# Nanobody variants against ferredoxin

The target is ferredoxin from Parabasalia: MLSQVCRFGTITAVKGGVKKQLKFEDDQTLFTVLTEAGLMSADDTCQGNKACGKCICKHVSGKVAAEDDEKEFLEDQPANARLACAITLSGENDGAVFEL

The starting nanobody, numbered sequentially like the target: EVQLLESGGGEVQPGGSLRLSCAASGFTISSYAMSWYRQAPGKQREWVSTILRRGILTYAESVKGRFTISRDNAKNTLYLQMSSLRAEDTAVYYCATSSRKYGLGSVKDVDYWGQGTLVTVKP

Modelled complex:
Amino acid sequence: MLSQVCRFGTITAVKGGVKKQLKFEDDQTLFTVLTEAGLMSADDTCQGNKACGKCICKHVSGKVAAEDDEKEFLEDQPANARLACAITLSGENDGAVFEL
Amino acid sequence: EVQLLESGGGEVQPGGSLRLSCAASGFTISSYAMSWYRQAPGKQREWVSTILRRGILTYAESVKGRFTISRDNAKNTLYLQMSSLRAEDTAVYYCATSSRKYGLGSVKDVDYWGQGTLVTVKP
């Protein structure tokens, strides 16, 4: 059975104590959502390809799937640290909160 | 002294294949992230692919499915297998590493460059 489901959701980004709700479409990475919103810079990065380890954020709440590829970059980071480019968003992430 | 020495460049037809090699000396490549970058004429140098210390492979979107990075730790050599080559892949390809043990994806992350090897894909 082939079907296309175009799903949307909202995440909350907290930066400097300021909350912003950001709409996402299915299969966008968090890196794309944050950089398009101007909350995270793509300058001097690997452009979301999980090679540079610079897109660090903190997962505060909500459901977010684990990812093994990012762990090498997070050895010196808090336990809730994630790479924004390692988080592919879908409807299950609706309402998730990240701190920058 | 850290040295990176690329080889394997040349001319190919579109759809062709090449394998690039980077012989490293002065350090153990399995202890660091290793990368390929490229610079097309008149353009800025851009990241192509990284193999992380743990062997995880990452690729720029423009080369996914066509290029494969690998290493031979016994020979201290990094490879880039290129297939389905296109005219836009024409560039000087550089082997690169950093004094950091992980994290390569920007030109500013690189501490050591090779001399480069030219790949020309005929139009």

Every structure and shift in binding here is computed, not measured.

## 1. T50Y

The binder's Thr50, in CDR2, only grazes target Ala51. With T50Y, would binding get stronger?

No, it is predicted to weaken, and the start remains the running best. No reliable pose emerges, perhaps because the ring needs more room than threonine.

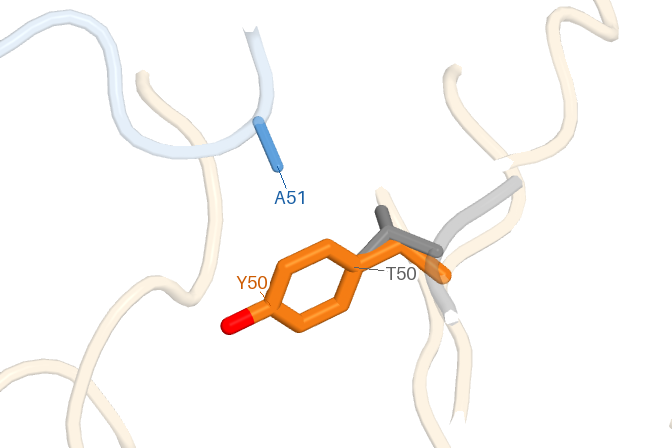
T50Y beside target Ala51, with the old side chain gray, the new one orange and target residues blue. Dashes in these pictures mark polar contacts in a single prediction; the text counts only contacts that most of the models share.

## 2. R54L

In CDR2, Arg54 lies against target Glu72, hydrogen-bonds to it through the binder's backbone, and forms a salt bridge with target Glu75. Does R54L cost us any binding?

No, predicted binding holds, and the running best stays. Leucine keeps both Glu72 contacts, so the lost salt bridge seems dispensable.

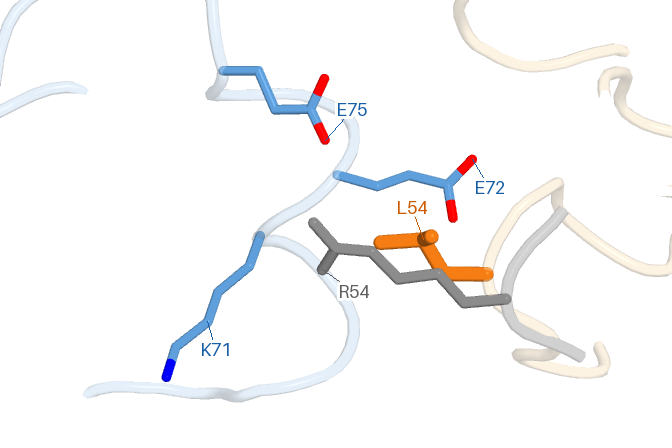
R54L with target Lys71, Glu72 and Glu75.

## 3. L52Y

Leu52 of CDR2 rests on target Glu72 and Phe73. Would L52Y tighten or loosen the grip?

Loosen it, by prediction, so leucine stays. The variant cannot be placed with confidence; tyrosine may be too bulky here.

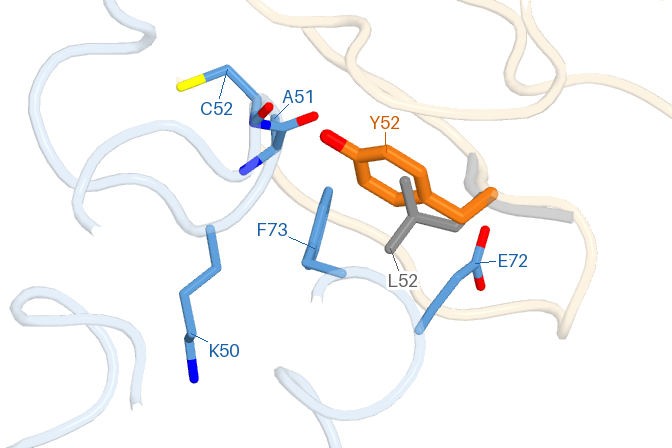
L52Y laid onto the earlier design's pose, with target Ala51, Glu72 and Phe73.

## 4. L104M

Leu104 in CDR3 shares a backbone-to-backbone hydrogen bond with target Ala51. What does L104M do to binding?

It strengthens predicted binding, and the variant becomes the running best. The backbone bond persists, while binder Tyr102 loses its packing against target Glu72. These contacts do not explain the gain, though unbranched, flexible methionine may fit more easily.

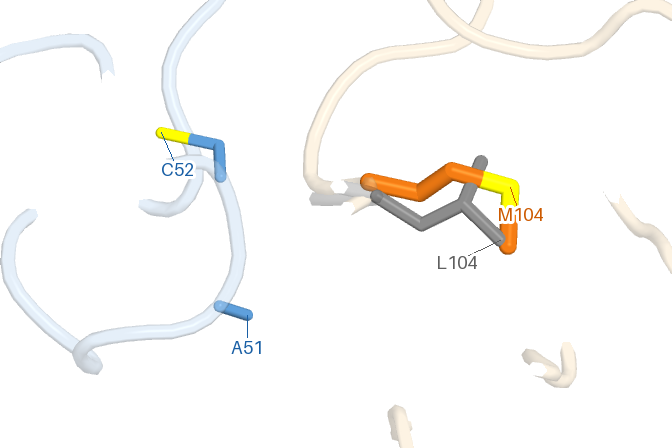
L104M with target Ala51 and Cys52.

## 5. G103F and M104P

In CDR3, Gly103 brushes target Ala51, Cys52 and Phe73, and Met104 bonds to Ala51's backbone. If the binder carried G103F and M104P, would it bind more strongly?

No, modelled binding falls sharply, and neither change is kept. The pose is uncertain. Phenylalanine could crowd the target, and proline lacks a backbone NH to donate, so either might be responsible.

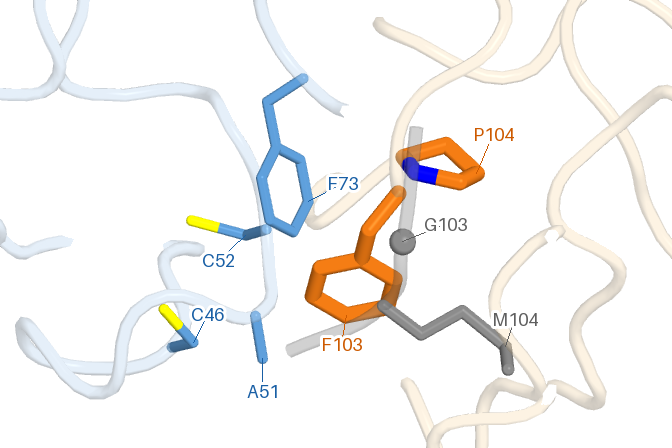
G103F and M104P with target Cys46, Ala51, Cys52 and Phe73.

## 6. R54N and Y59L

In CDR2, Arg54 has its packing and backbone bond with target Glu72, while Tyr59 just reaches target Asn49. Do R54N and Y59L cost us anything?

Yes, a great deal of predicted binding, and the pair is dropped. Without a dependable structure, the contacts cannot show which change does the damage.

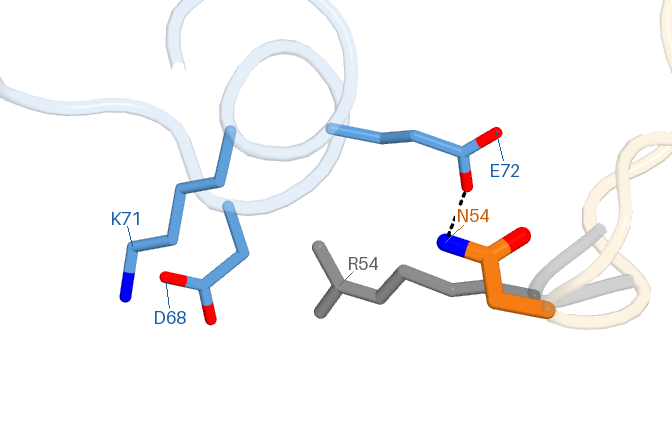
R54N with target Asp68, Lys71 and Glu72.

## 7. T58H

Thr58 of CDR2 sits against target Ala51. Would T58H tighten or loosen the grip?

It is expected to loosen it greatly, so threonine stays. No clear binding arrangement appears, possibly because histidine's ring overfills a space suited to a small side chain.

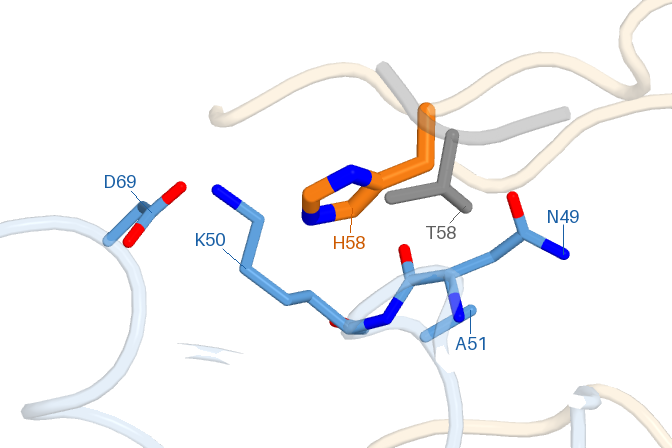
T58H with target Asn49, Lys50, Ala51 and Asp69.

## 8. L52H and M104F

Binder Leu52 leans on target Phe73, and binder Met104 pairs backbones with target Ala51. What do L52H and M104F do to binding?

They weaken computed binding severely and are set aside. The new contacts are unresolved. Histidine may be too polar for a hydrophobic contact, or phenylalanine too large and rigid to replace methionine.

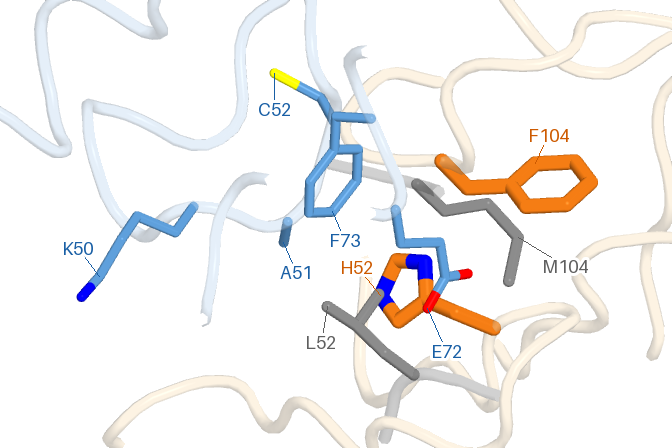
L52H and M104F with target Ala51, Cys52, Glu72 and Phe73.

## 9. G105W

Gly105 in CDR3 skims target Thr45, Cys46 and Cys52. Would binding get stronger with G105W?

No, it is predicted to be far weaker, so glycine stays. No convincing complex forms. The loop probably passes too close to the target to accommodate tryptophan.

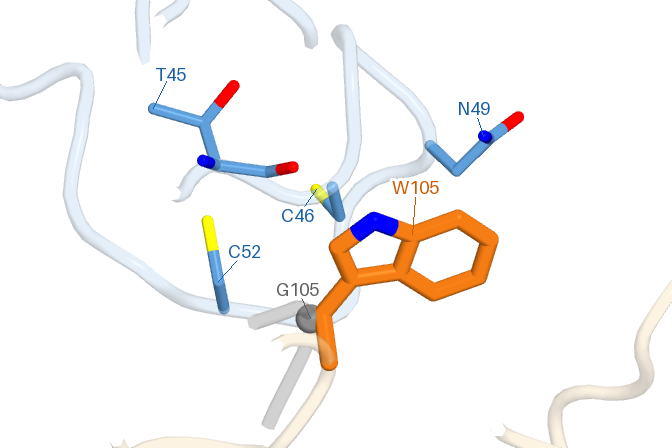
G105W with target Thr45, Cys46, Asn49 and Cys52.

## 10. L52V

Binder Leu52 meets the side of the target that carries Phe73 and packs against that residue. Does L52V cost us any binding?

Yes, the predicted loss is large, and leucine is retained. The pose is unreliable, but valine may fall short of Phe73. Since larger tyrosine also loses, this site seems to select for leucine's shape.

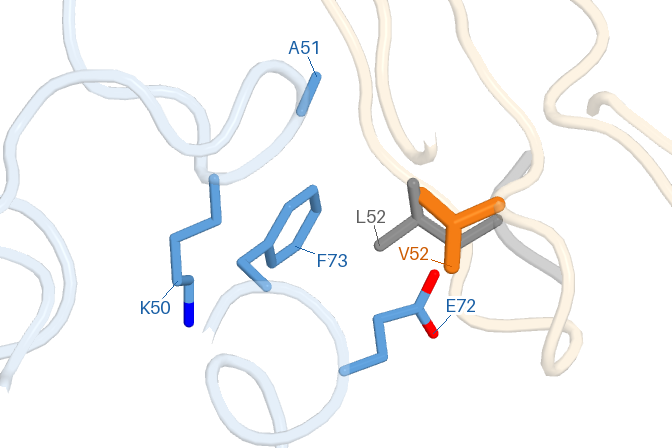
L52V with target Lys50, Ala51, Glu72 and Phe73.

## 11. T50W and R54Y

Binder Thr50 lightly touches target Ala51, and binder Arg54 holds target Glu72 by packing and a backbone bond. Would T50W with R54Y tighten or loosen the grip?

Loosen it greatly, in the prediction, and both changes are discarded. No placement is trustworthy. Crowding at position 50 would agree with T50Y, but R54Y could also contribute.

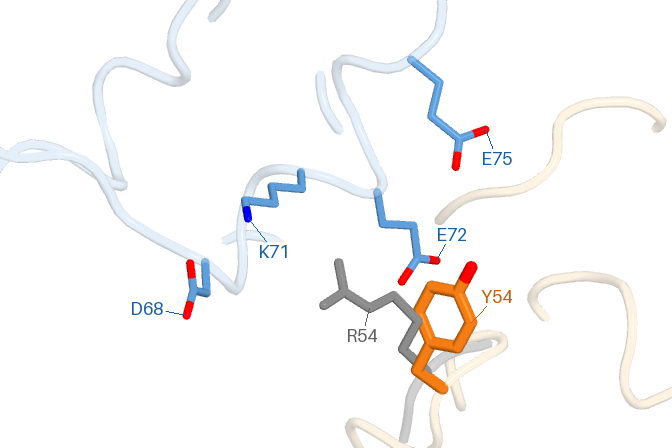
R54Y with target Asp68, Lys71, Glu72 and Glu75.

## 12. T50Y alongside Met104

Binder Thr50 still makes only faint contact with target Ala51. What does T50Y do now that the binder carries Met104?

It weakens predicted binding, this time by a wide margin, and is not kept. Again the pose is unsettled, suggesting that the CDR3 change opens no room for a ring.

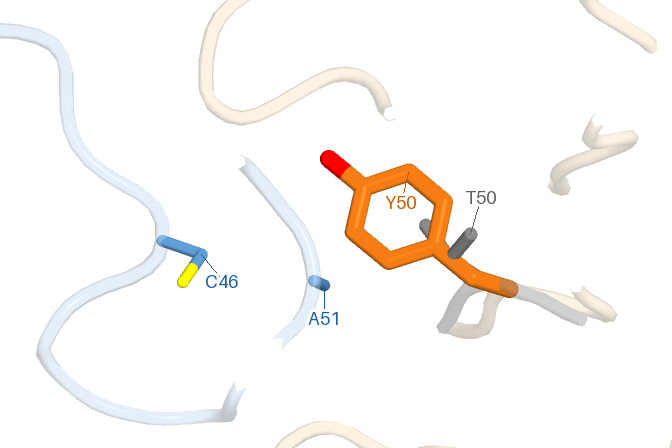
T50Y with target Cys46 and Ala51.

## 13. Y102R

Tyr102 of CDR3 now only brushes target Cys52 and Phe73. If the binder carried Y102R, would binding get stronger?

Yes, predicted binding improves, giving a new running best. On the target, arginine hydrogen-bonds to Glu72's backbone, lies against Phe73 and forms salt bridges with Glu75 and Asp76. Binder Arg53 and Arg54 lose their backbone bonds to Glu72, but a long, positive side chain in this acidic patch apparently more than compensates.

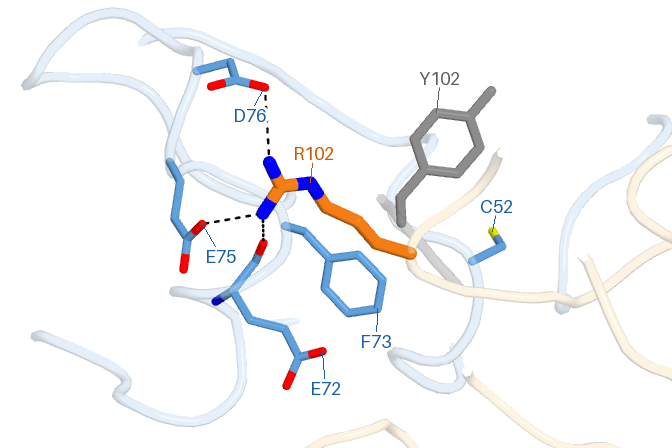
Y102R with target Glu72, Phe73, Glu75 and Asp76.

## 14. T50W and G105I

Binder Thr50 grazes target Ala51, as binder Gly105 does target Thr45, Cys46 and Cys52. Is there a cost to T50W with G105I?

Yes, modelled binding drops steeply, and the running best stands. The contacts cannot be assigned, but both changes add bulk where single changes already suggest little room.

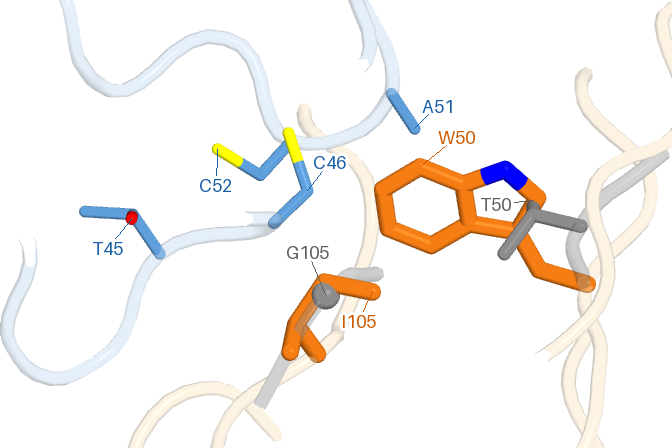
G105I and T50W with target Thr45, Cys46, Ala51 and Cys52.

## 15. M104L

Binder Met104 retains its backbone bond with target Ala51. Would M104L, restoring the starting residue, tighten or loosen the grip?

The computed grip loosens, so methionine stays. Leucine makes the same bond, and binder Arg53 and Arg54 even regain their backbone bonds to target Glu72. The preference for methionine thus appears in both directions, unexplained by the contacts.

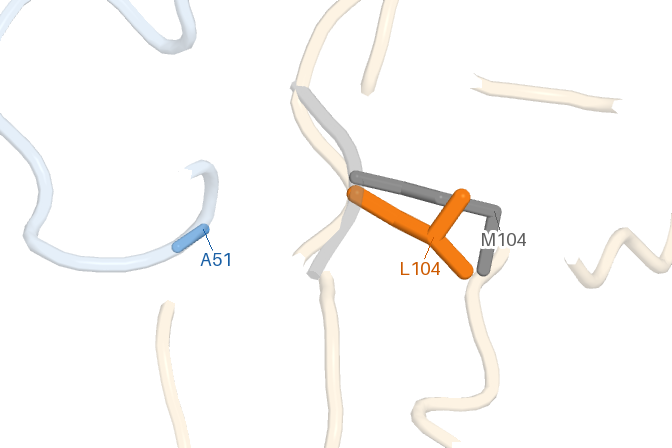
M104L with target Ala51.

## 16. R54N and I56R

In CDR2, Arg54 rests against target Glu72, and Ile56 against target Asp69. What do R54N and I56R do to binding?

They strengthen predicted binding, and both join the running best. Arg56 keeps the Asp69 packing, forms salt bridges with target Asp69 and Glu72, and hydrogen-bonds to the target backbone at Lys50 and Asp69. Asn54 hardly reaches Glu72, and binder Arg53 loses its salt bridge there. Positive charge may be better placed at 56, though neither change is tested alone.

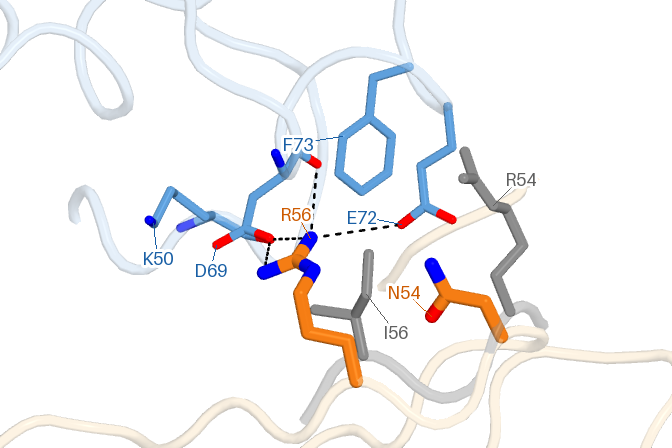
I56R and R54N with target Lys50, Asp69, Glu72 and Phe73.

## 17. M104P

Binder Met104 is still linked to target Ala51, backbone to backbone. Would M104P alone make binding stronger?

No, it is predicted to become much weaker, and methionine remains. There is no credible pose. Proline likely disrupts the Ala51 bond or bends the loop out of shape.

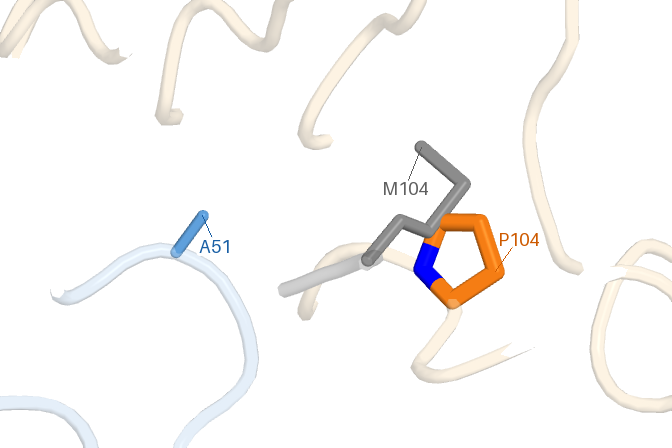
M104P laid onto the earlier design's pose, with target Ala51.

## What this target wants from a binder

The overall best is variant 16, carrying R54N, I56R, Y102R and L104M. It is predicted to bind far better than the start, with moderate confidence in the modelled interface.

Its sequence: EVQLLESGGGEVQPGGSLRLSCAASGFTISSYAMSWYRQAPGKQREWVSTILRNGRLTYAESVKGRFTISRDNAKNTLYLQMSSLRAEDTAVYYCATSSRKRGMGSVKDVDYWGQGTLVTVKP

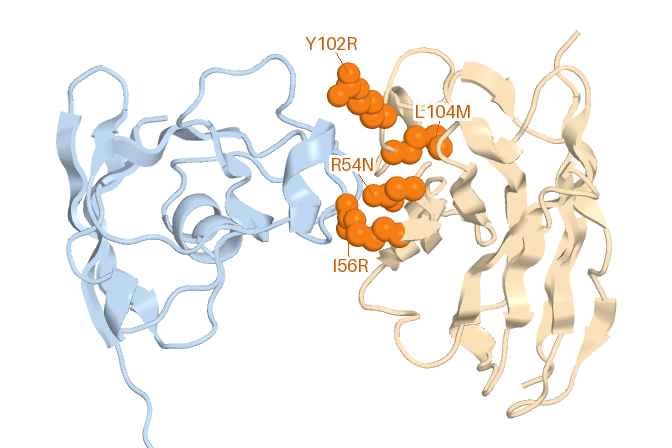
The final complex, with the target pale blue, the binder pale orange and side chains that differ from the start as orange spheres.

The predictions favor long, positive side chains facing the target's acidic residues: binder Arg102 at Glu75 and, in combination with Asn54, binder Arg56 at Asp69 and Glu72. They also favor leucine at binder position 52 against target Phe73, and methionine at 104, whose backbone bonds to target Ala51.

Several unvaried positions also carry the modelled interface. Framework Trp47 lies against target Cys46, Asn49 and Ala51. In CDR3, Ser106 and Lys108 engage target Asp44, while Asp109 pairs with target Lys54.

The predictions disfavor rings in place of the binder's small Thr50, Thr58 and Gly105, tyrosine or valine at 52, and proline at 104. A light contact does not necessarily mean there is space to fill.